User: A lone histidine sits among the many acidic residues of a site on my target, a bacterial protein implicated in iron transport. What makes an antibody Fv better suited to that site?

Target: MDDFDKDANKILEQLSHFFENFWADTDVDLFEDCLIVILPDGLQYLINKHGPTHQIWISSPFTGGHHFKQKQDTWIHTRTNEQLEHFLQHEKNNHAS

Starting Fv: VH: EVQLVQSGRGLVRPGGSLRLSCAASGFTLSDYYMSWVRQGPGMGLEWVSTISVYEDSIYYVDSVKGRFTISRDNSKDTLFLHMTSLRAEDTAVYYCAKDLSKYSSGYGWDSWGQGTLVTVSS VL: DIVMTQSPSTLSASVGDRVTITCRASQSGNRKLAWYQQKPGKAPKLLMYKVSNLHTGVPSRFSGSGSGTEFTLTISSLQTDDFATYYCQKYRQGIYTFGPGTKVEIK

In silico complex, binder last:
């Protein structure tokens, strides 16, 4: 398992815990290469590893597609340079109760 | 095939300590959430603790918080439960269990150890 | 924090009967609900997960359904091998809660 796979697996697990607390009744399923999050109203996030680019890809039902690349011990949005943690807080603040 | 083999029974006085072990074979322990579940004499099942794949999320039932510590040694495919400050109500058969799904939790436990009887009495 | 109840506590039935066991959660939530069968002196066996998914190797006479706070396990035609205690289990945010169990006795 290369360093990207190890780091990506770890971040997918951490995201699964974040989303379990996102809304009280969020259904979170983590698979080897992806994380599927079903919100209480049936909308879905899909988070997956993209091996060829060494990126984490997030499909938000609210804001569309987002790509994150690793910079040392953080994950940075490839277009906006937003940190993953900040992106997630914005998603929660804007779309969760 | 998939097997979880647990340590033998333990007899401990109240306030004592005991460490349970659960050795895995037939699967890669490090790919799975692992849990401990207990059942008191004549009682129903009670979840005790769960440890995540990368050990950064650890959960306990309230009655054992601060007294029990779940851990894993992935190089030896072994799960542990370290119990301290034991009470009479901790008397139970303790099972280790594997979540059915890789890297995920909450699906259900498809493999269980044979159980370890822990008796806490004076 | 979820409290689970089961009904009935004990159920007597004949071979061939349709048996339904009900599990209720104190609050609505996700669909991570499982059912287990346990025979005396043995570890539990997983029957169903995520409400309605039959675990590999479990006979098709077992089925699960439900939503919200109420979930059922159904045995369409009870067999002698089905004498056991049945537990539901709910997961939420790292915490698992079992129901108190339903003992199924064969007449």
């Amino acid at each position: 398992m290369d360093d990207f796979d190890k780091d990506a697996n770890k971040i997918l697990e951490q995201l699964s815990h974040f989303f379990e607390n996102f809304w009280a009744d969020t259904d979170v399923d983590l698979f080897e290469d992806c994380l599927i999050v079903i919100l209480p109203d049936g909308l879905q996030y899909l988070i997956n590893k993209h091996g060829p680019t060494h990126q984490i890809w997030i499909s938000s039902p609210f804001t569309g597609g987002h790509h994150f690349k690793q910079k040392q011990d953080t994950w940075i949005h490839t277009r906006t340079n937003e940190q993953l943690e900040h992106f997630l807080q914005h998603e929660k603040n804007n779309h969760a109760s | 095939e998939v097997q979880l083999v647990q340590s033998g029974r333990g007899l401990v006085r109240p306030g004592g300590s005991l460490r349970l072990s659960c050795a895995a074979s037939g699967f890669t322990l490090s790919d799975y959430y692992m849990s401990w579940v207990r059942q008191g004499p004549g009682m129903g099942l009670e979840w005790v603790s769960t440890i995540s794949v990368y050990e950064d999320s650890i959960y306990y039932v309230d009655s054992v918080k601060g007294r029990f510590t779940i851990s894993r040694d992935n190089s030896k495919d072994t799960l542990f439960l370290h119990m301290t400050s034991l009470r009479a109500e901790d008397t139970a058969v303790y099972y280790c269990a594997k979540d059915l799904s890789k890297y995920s939790s909450g699906y259900g436990w498809d493999s269980w150890g044979q159980g370890t009887l822990v008796t806490v009495s004076s | 924090d979820i409290v689970m109840t089961q009904s009935p506590s004990t159920l007597s039935a004949s071979v061939g009967d349709r048996v339904t066991i009900t599990c209720r959660a104190s609050q609505s939530g996700n669909r991570k609900l499982a059912w287990y069968q346990q025979k005396p002196g043995k570890a539990p066996k997983l029957l169903m997960y995520k409400v309605s998914n039959l675990h590999t190797g479990v006979p098709s006479r077992f089925s699960g359904s439900g939503s919200g706070t109420e979930f059922t396990l159904t045995i369409s035609s009870l067999q002698t091998d089905d004498f056991a205690t049945y537990y539901c289990q709910k997961y939420r945010q790292g915490i698992y809660t079992f129901g108190p169990g339903t003992k199924v006795e064969i007449k």

Expert: All structures and binding outcomes here are computed predictions, and none comes from an assay. Numbering is sequential along each chain.

That histidine, target His17, lies on a helix with Glu13 and Glu20, beside a strand running from Asp27 to Leu30. The starting Fv reaches both helix and strand, and serves as the initial working design.

User: Would the heavy-chain p.Val53Thr mutant outcompete it for the target?

Expert: Yes, the prediction is that it would, so the edit is kept. In CDR-H2, threonine adds a hydroxyl near target Glu13, but only grazes it, as valine does. Heavy-chain Tyr54 also loses its hydrogen bond to target Asn9, so the contacts don't explain the gain.

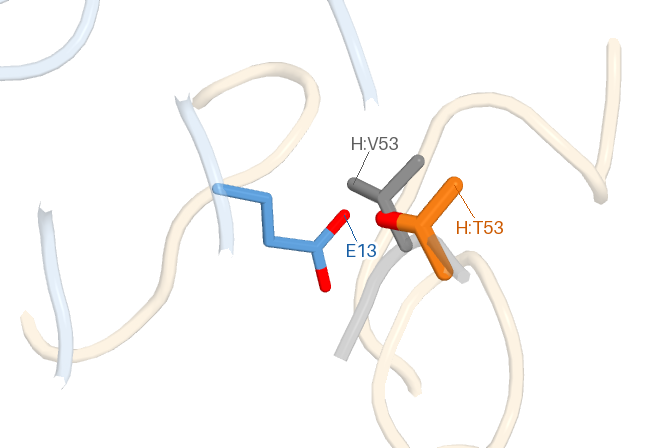
Heavy-chain p.Val53Thr beside target Glu13, with the old side chain gray, the new one orange and target residues blue. Throughout, dashed lines are the polar contacts of just the one model drawn; the text counts only contacts that most of the models share.

User: Assess whether heavy-chain p.Ser57Ile with light-chain p.Ile95Arg damages binding.

Expert: It doesn't; predicted binding improves, and both edits carry forward. In CDR-H2, isoleucine rests against target His17, which serine hardly reaches. Heavy-chain Tyr59 gains packing and a hydrogen bond with that ring, and heavy-chain Thr53 now hydrogen-bonds to target Glu13. The CDR-L3 position makes no lasting contact before or after. Better coverage of the histidine is a plausible cause, though neither edit is isolated.

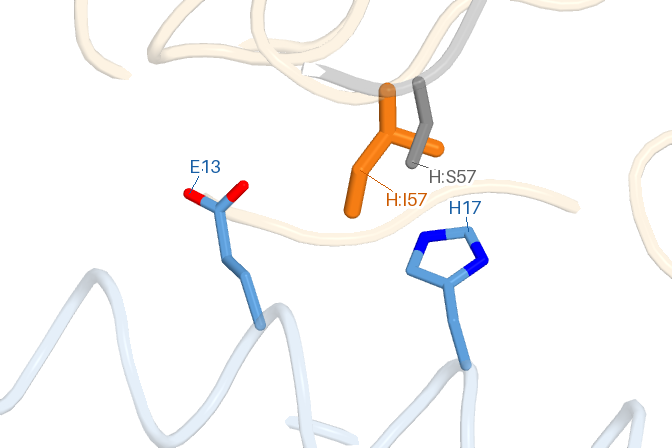
Heavy-chain p.Ser57Ile with target Glu13 and His17.

User: Does heavy-chain p.Ser52Lys with light-chain p.Gln93Leu weaken the interaction?

Expert: Yes, the modelled interaction weakens, so neither is kept. The CDR-H2 serine skims target Glu13, whereas lysine forms salt bridges with Asp27 and Asp29. In CDR-L3, leucine trades glutamine's packing against target Asn21 for Glu20 and Val28. The pose shifts, and heavy-chain Tyr33 loses its hydrogen bonds to target Glu13 and His17. The new salt bridges may not repay that rearrangement.

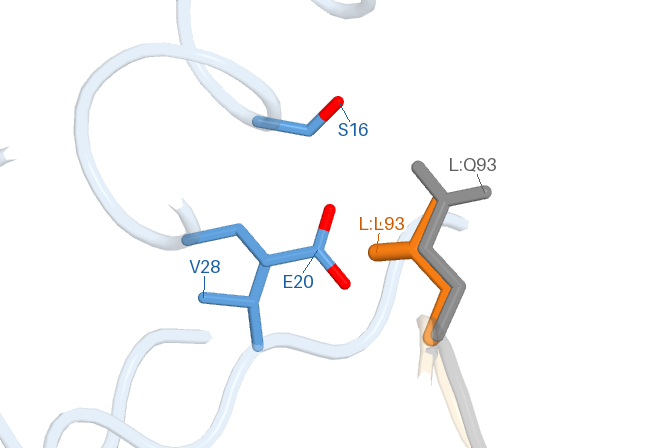
Light-chain p.Gln93Leu with target Ser16, Glu20 and Val28, the old binder laid onto the new pose.

User: Up, down, or flat: binding after heavy-chain p.Ser101Arg?

Expert: About flat in the prediction, so the working design stands. The CDR-H3 serine brushes target Leu30, and arginine finds no steady partner. Heavy-chain Tyr107 gains a hydrogen bond to the backbone of target Val28, while the backbone of light-chain Arg31 loses its bond to target Asp27, perhaps an even trade.

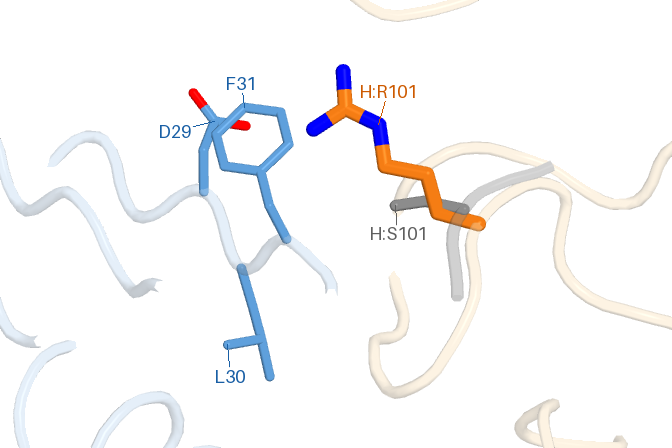
Heavy-chain p.Ser101Arg with target Asp29, Leu30 and Phe31.

User: Say the heavy chain takes p.Tyr33Leu and p.Ile57Leu. Gain, loss, or no real change?

Expert: A predicted loss, and both are dropped. The CDR-H1 tyrosine hydrogen-bonds to target Glu13 and His17; leucine, shorter and without a hydroxyl, scarcely reaches them. The CDR-H2 leucine keeps the packing against target His17 and adds Gln14. That suggests the missing tyrosine is the cost, but the edits aren't separated.

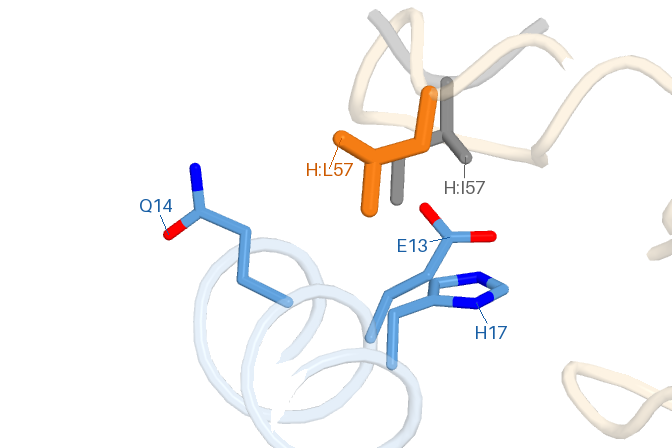
Heavy-chain p.Ile57Leu with target Glu13, Gln14 and His17.

User: Would a mutant with heavy-chain p.Tyr103Asp and p.Ser104Pro plus light-chain p.Lys50Tyr and p.Arg92Gln outcompete the working design?

Expert: No, it is expected to lose badly and is set aside. No reliable pose emerges, so its contacts are unknown. The original CDR-H3 residues both lie against target Leu30, while the CDR-L2 lysine and CDR-L3 arginine form salt bridges with target Asp29 and Asp25, respectively. Removing positive charges and adding a negative one probably suits this acidic surface poorly, and proline may constrain the loop.

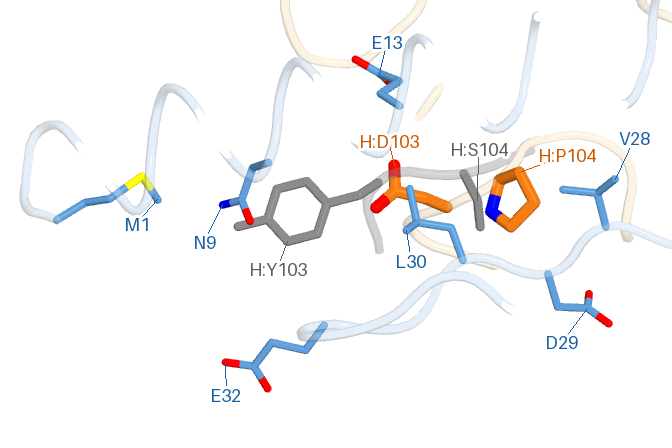
Heavy-chain p.Tyr103Asp and p.Ser104Pro with target residues including Glu13, Leu30 and Glu32.

User: Assess whether light-chain p.Lys32Ile damages binding.

Expert: It does; computed binding suffers greatly, and lysine stays. This CDR-L1 residue links helix and strand, forming a salt bridge with target Glu20 and a hydrogen bond to the backbone of Val28. Isoleucine's side chain can do neither, which may be why the mutant cannot be placed with confidence.

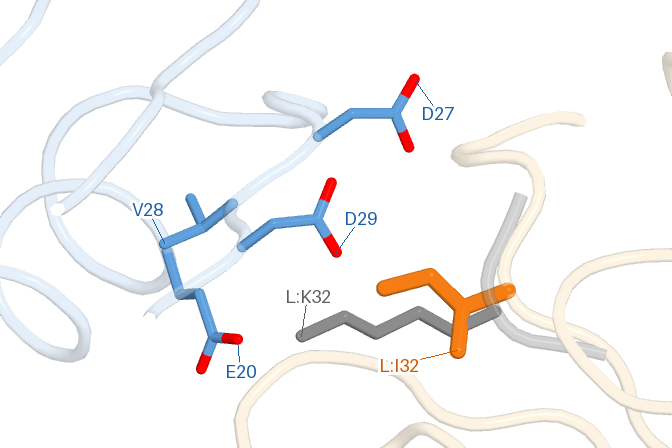
Light-chain p.Lys32Ile laid onto the earlier design's pose, with target Glu20, Asp27, Val28 and Asp29.

User: Does combining heavy-chain p.Glu55Gly, p.Ser101Arg and p.Tyr103Ser with light-chain p.Gln93Arg weaken the interaction?

Expert: No, the predicted interaction tightens greatly, and all four join the working design. In CDR-H3, swapping tyrosine for serine gives up packing against target Glu13, Leu30 and Glu32, but the arginine now settles against Leu30. Heavy-chain Lys102 gains a salt bridge with target Glu13, and heavy-chain Tyr33 exchanges its hydrogen bonds for packing against target Leu30.

The CDR-L3 arginine keeps glutamine's hydrogen bond to the backbone of target Glu20, though not its contact with Asn21. The CDR-H2 edit removes an acid, with no steady contact before or after. Extra positive charge and a less crowded CDR-H3 may both help, but this mutant cannot apportion the credit.

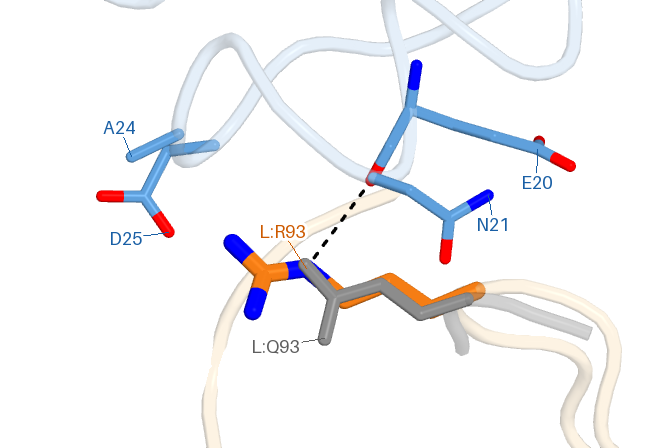
Light-chain p.Gln93Arg with target Glu20, Asn21, Ala24 and Asp25.

User: Up, down, or flat after the heavy-chain reversion p.Arg101Ser?

Expert: Sharply down, by prediction, so arginine remains. Serine loses the contact with target Leu30, as does heavy-chain Tyr33, which regains its earlier hydrogen bonds. Since the same arginine makes little difference in the earlier background, its value seems to depend on the accompanying edits, perhaps the smaller side chain at heavy-chain position 103.

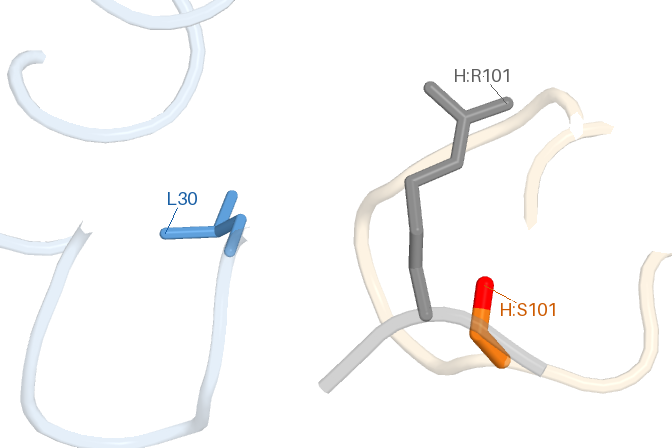
Heavy-chain p.Arg101Ser with target Leu30.

User: Say we introduce heavy-chain p.Tyr107Ile and light-chain p.Tyr91Arg. Gain, loss, or no real change?

Expert: A large computed loss, so both tyrosines stay. The CDR-H3 tyrosine hydrogen-bonds to the backbone of target Val28, whereas isoleucine merely grazes Asp29. In CDR-L3, arginine replaces tyrosine's hydrogen bond and packing at target Glu20 with a salt bridge. Heavy-chain Tyr33 and Arg101 also lose their packing against target Leu30, suggesting that the charge pair cannot make up for a poorer fit.

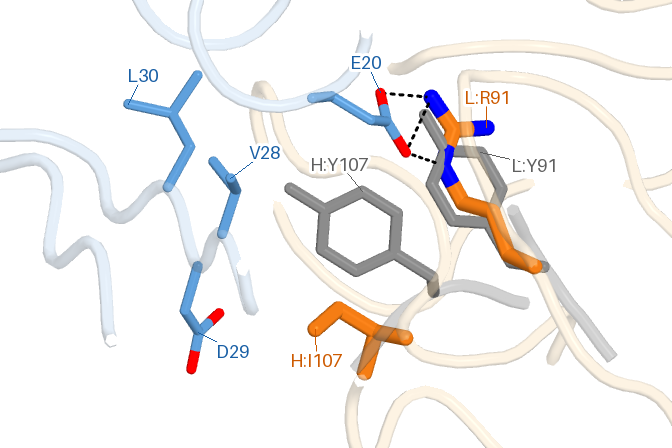
Heavy-chain p.Tyr107Ile and light-chain p.Tyr91Arg with target Glu20, Val28, Asp29 and Leu30.

User: Would heavy-chain p.Tyr33Phe and p.Ile57Val with light-chain p.Arg31Phe and p.Tyr91His outcompete the working design?

Expert: No, that mutant is predicted to fall far behind and is discarded. It has no trustworthy pose. In the working design, heavy-chain Tyr33 lies against target Glu13 and Leu30, and heavy-chain Ile57 covers target Glu13, Gln14 and His17. Light-chain Arg31 skims target Asp27, and light-chain Tyr91 holds target Glu20. Small losses of reach, polarity and charge may add up, but no single edit can be blamed.

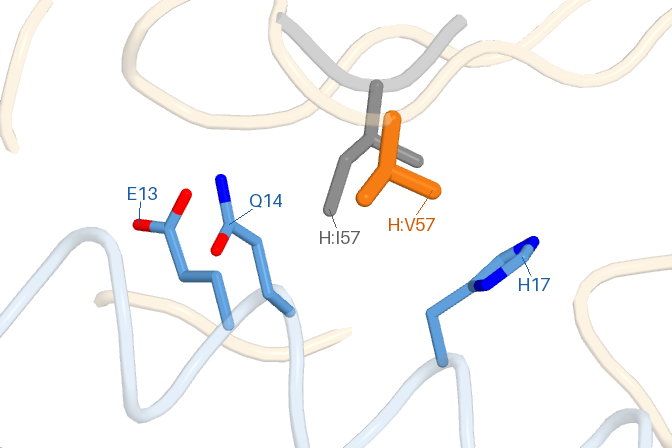
Heavy-chain p.Ile57Val with target Glu13, Gln14 and His17.

User: Assess whether heavy-chain p.Asp56Tyr damages binding.

Expert: It does; modelled binding suffers, and aspartate is retained. Although this CDR-H2 acid sits near the like charge of target Glu13, it hydrogen-bonds to Gln14. Tyrosine instead leans on target Lys10, while heavy-chain Tyr54 loses that contact and the backbone of heavy-chain Thr53 loses its bond to target Glu13. Those losses apparently outweigh any relief from repulsion.

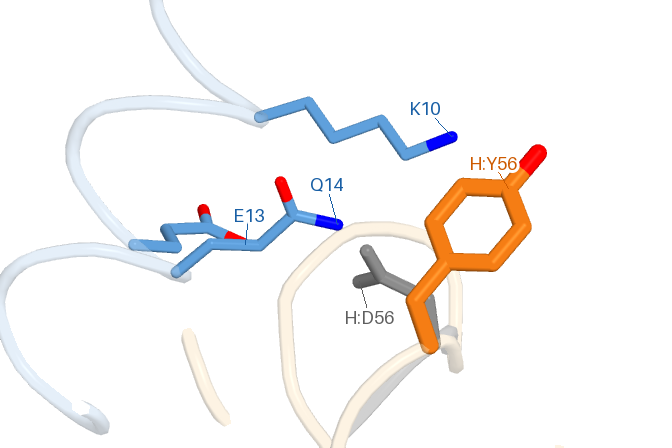
Heavy-chain p.Asp56Tyr with target Lys10, Glu13 and Gln14.

User: Does light-chain p.Arg31Leu weaken the interaction?

Expert: Yes, it is predicted to, and the edit is left out. The CDR-L1 arginine only brushes target Asp27, and leucine makes no steady contact. So small a contact explains little, though longer-range attraction to the acidic strand could matter.

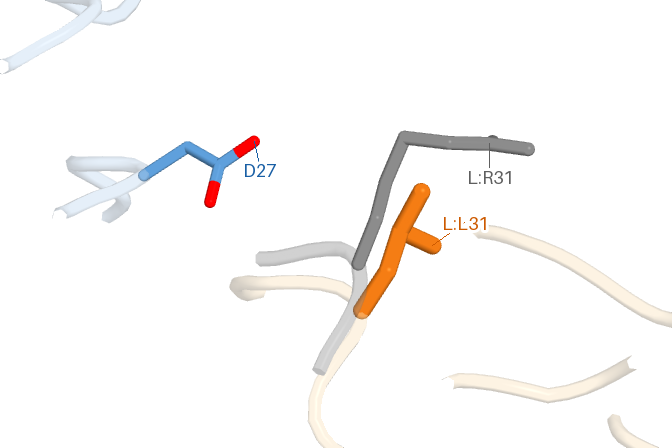
Light-chain p.Arg31Leu with target Asp27.

User: Up, down, or flat: binding after heavy-chain p.Tyr54Arg?

Expert: Far down in the prediction, leaving the working design unchanged. The CDR-H2 tyrosine nestles against target Lys6 and Lys10, while the mutant finds no dependable pose. This end of the helix is positive, so it plausibly repels arginine despite the target's overall acidity.

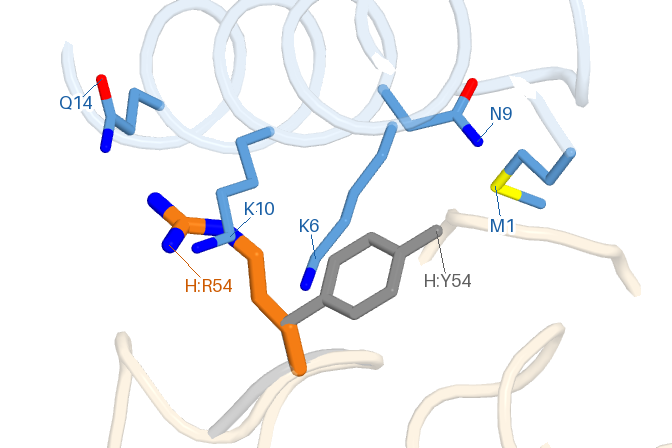
Heavy-chain p.Tyr54Arg laid onto the earlier design's pose, with target residues including Lys6, Asn9 and Lys10.

User: Say we combine heavy-chain p.Thr53Val with light-chain p.Tyr91Lys, p.Arg92Lys and p.Arg93Gln. Gain, loss, or no real change?

Expert: A large predicted loss, and none is adopted. Valine gives up threonine's hydrogen bonds to target Glu13. Light-chain Lys91 substitutes a salt bridge for tyrosine's packing and hydrogen bond at target Glu20. Light-chain Lys92 loses a faint contact with target Asp25, and light-chain Gln93 rests against target Asn21 instead of bonding to the Glu20 backbone. The causes are entangled, but a new salt bridge again fails to rescue a mutant.

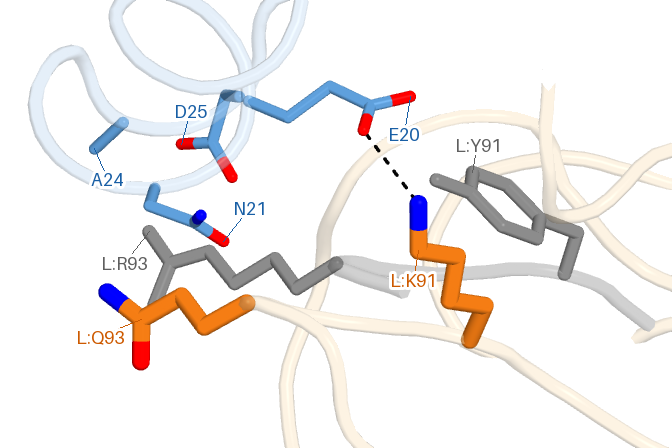
Light-chain p.Arg93Gln and p.Tyr91Lys with target Glu20, Asn21, Ala24 and Asp25.

User: Which design comes out best, and what does this target want?

Expert: The best carries heavy-chain p.Val53Thr, p.Glu55Gly, p.Ser57Ile, p.Ser101Arg and p.Tyr103Ser, plus light-chain p.Gln93Arg and p.Ile95Arg. It is predicted to bind far better than the start, with a confidently modelled interface.

Final Fv: VH: EVQLVQSGRGLVRPGGSLRLSCAASGFTLSDYYMSWVRQGPGMGLEWVSTISTYGDIIYYVDSVKGRFTISRDNSKDTLFLHMTSLRAEDTAVYYCAKDLRKSSSGYGWDSWGQGTLVTVSS VL: DIVMTQSPSTLSASVGDRVTITCRASQSGNRKLAWYQQKPGKAPKLLMYKVSNLHTGVPSRFSGSGSGTEFTLTISSLQTDDFATYYCQKYRRGRYTFGPGTKVEIK

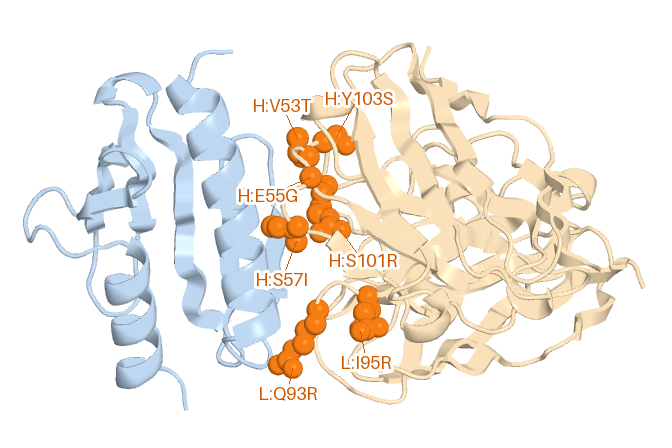
The whole final complex, with the target pale blue, the binder pale orange and side chains that differ from the start as orange spheres.

Along the helix, the predictions favor packing combined with hydrogen bonds. That means aromatic heavy-chain Tyr54 against target Lys6 and Lys10, small polar heavy-chain Thr53 and Asp56 at target Glu13 and Gln14, and bulky heavy-chain Ile57 and Tyr59 around target His17. Light-chain Tyr91 supplies a ring and hydroxyl at target Glu20.

Along the strand, they favor heavy-chain Tyr33 and the long side chain of heavy-chain Arg101 against target Leu30, with heavy-chain Tyr107 bonding to the backbone of target Val28. Support for keeping these two tyrosines and light-chain Tyr91 comes only from combined edits.

They also favor positive charge beside the acids: light-chain Lys32 at target Asp27 and Asp29, light-chain Lys50 and Arg31 nearby, and heavy-chain Lys102 at target Glu13, its backbone pairing with target Leu30 and Glu32. They disfavor hydrophobic replacements for the basic CDR-L1 residues, positive charge facing the target's lysines, and salt bridges gained at the expense of existing packing.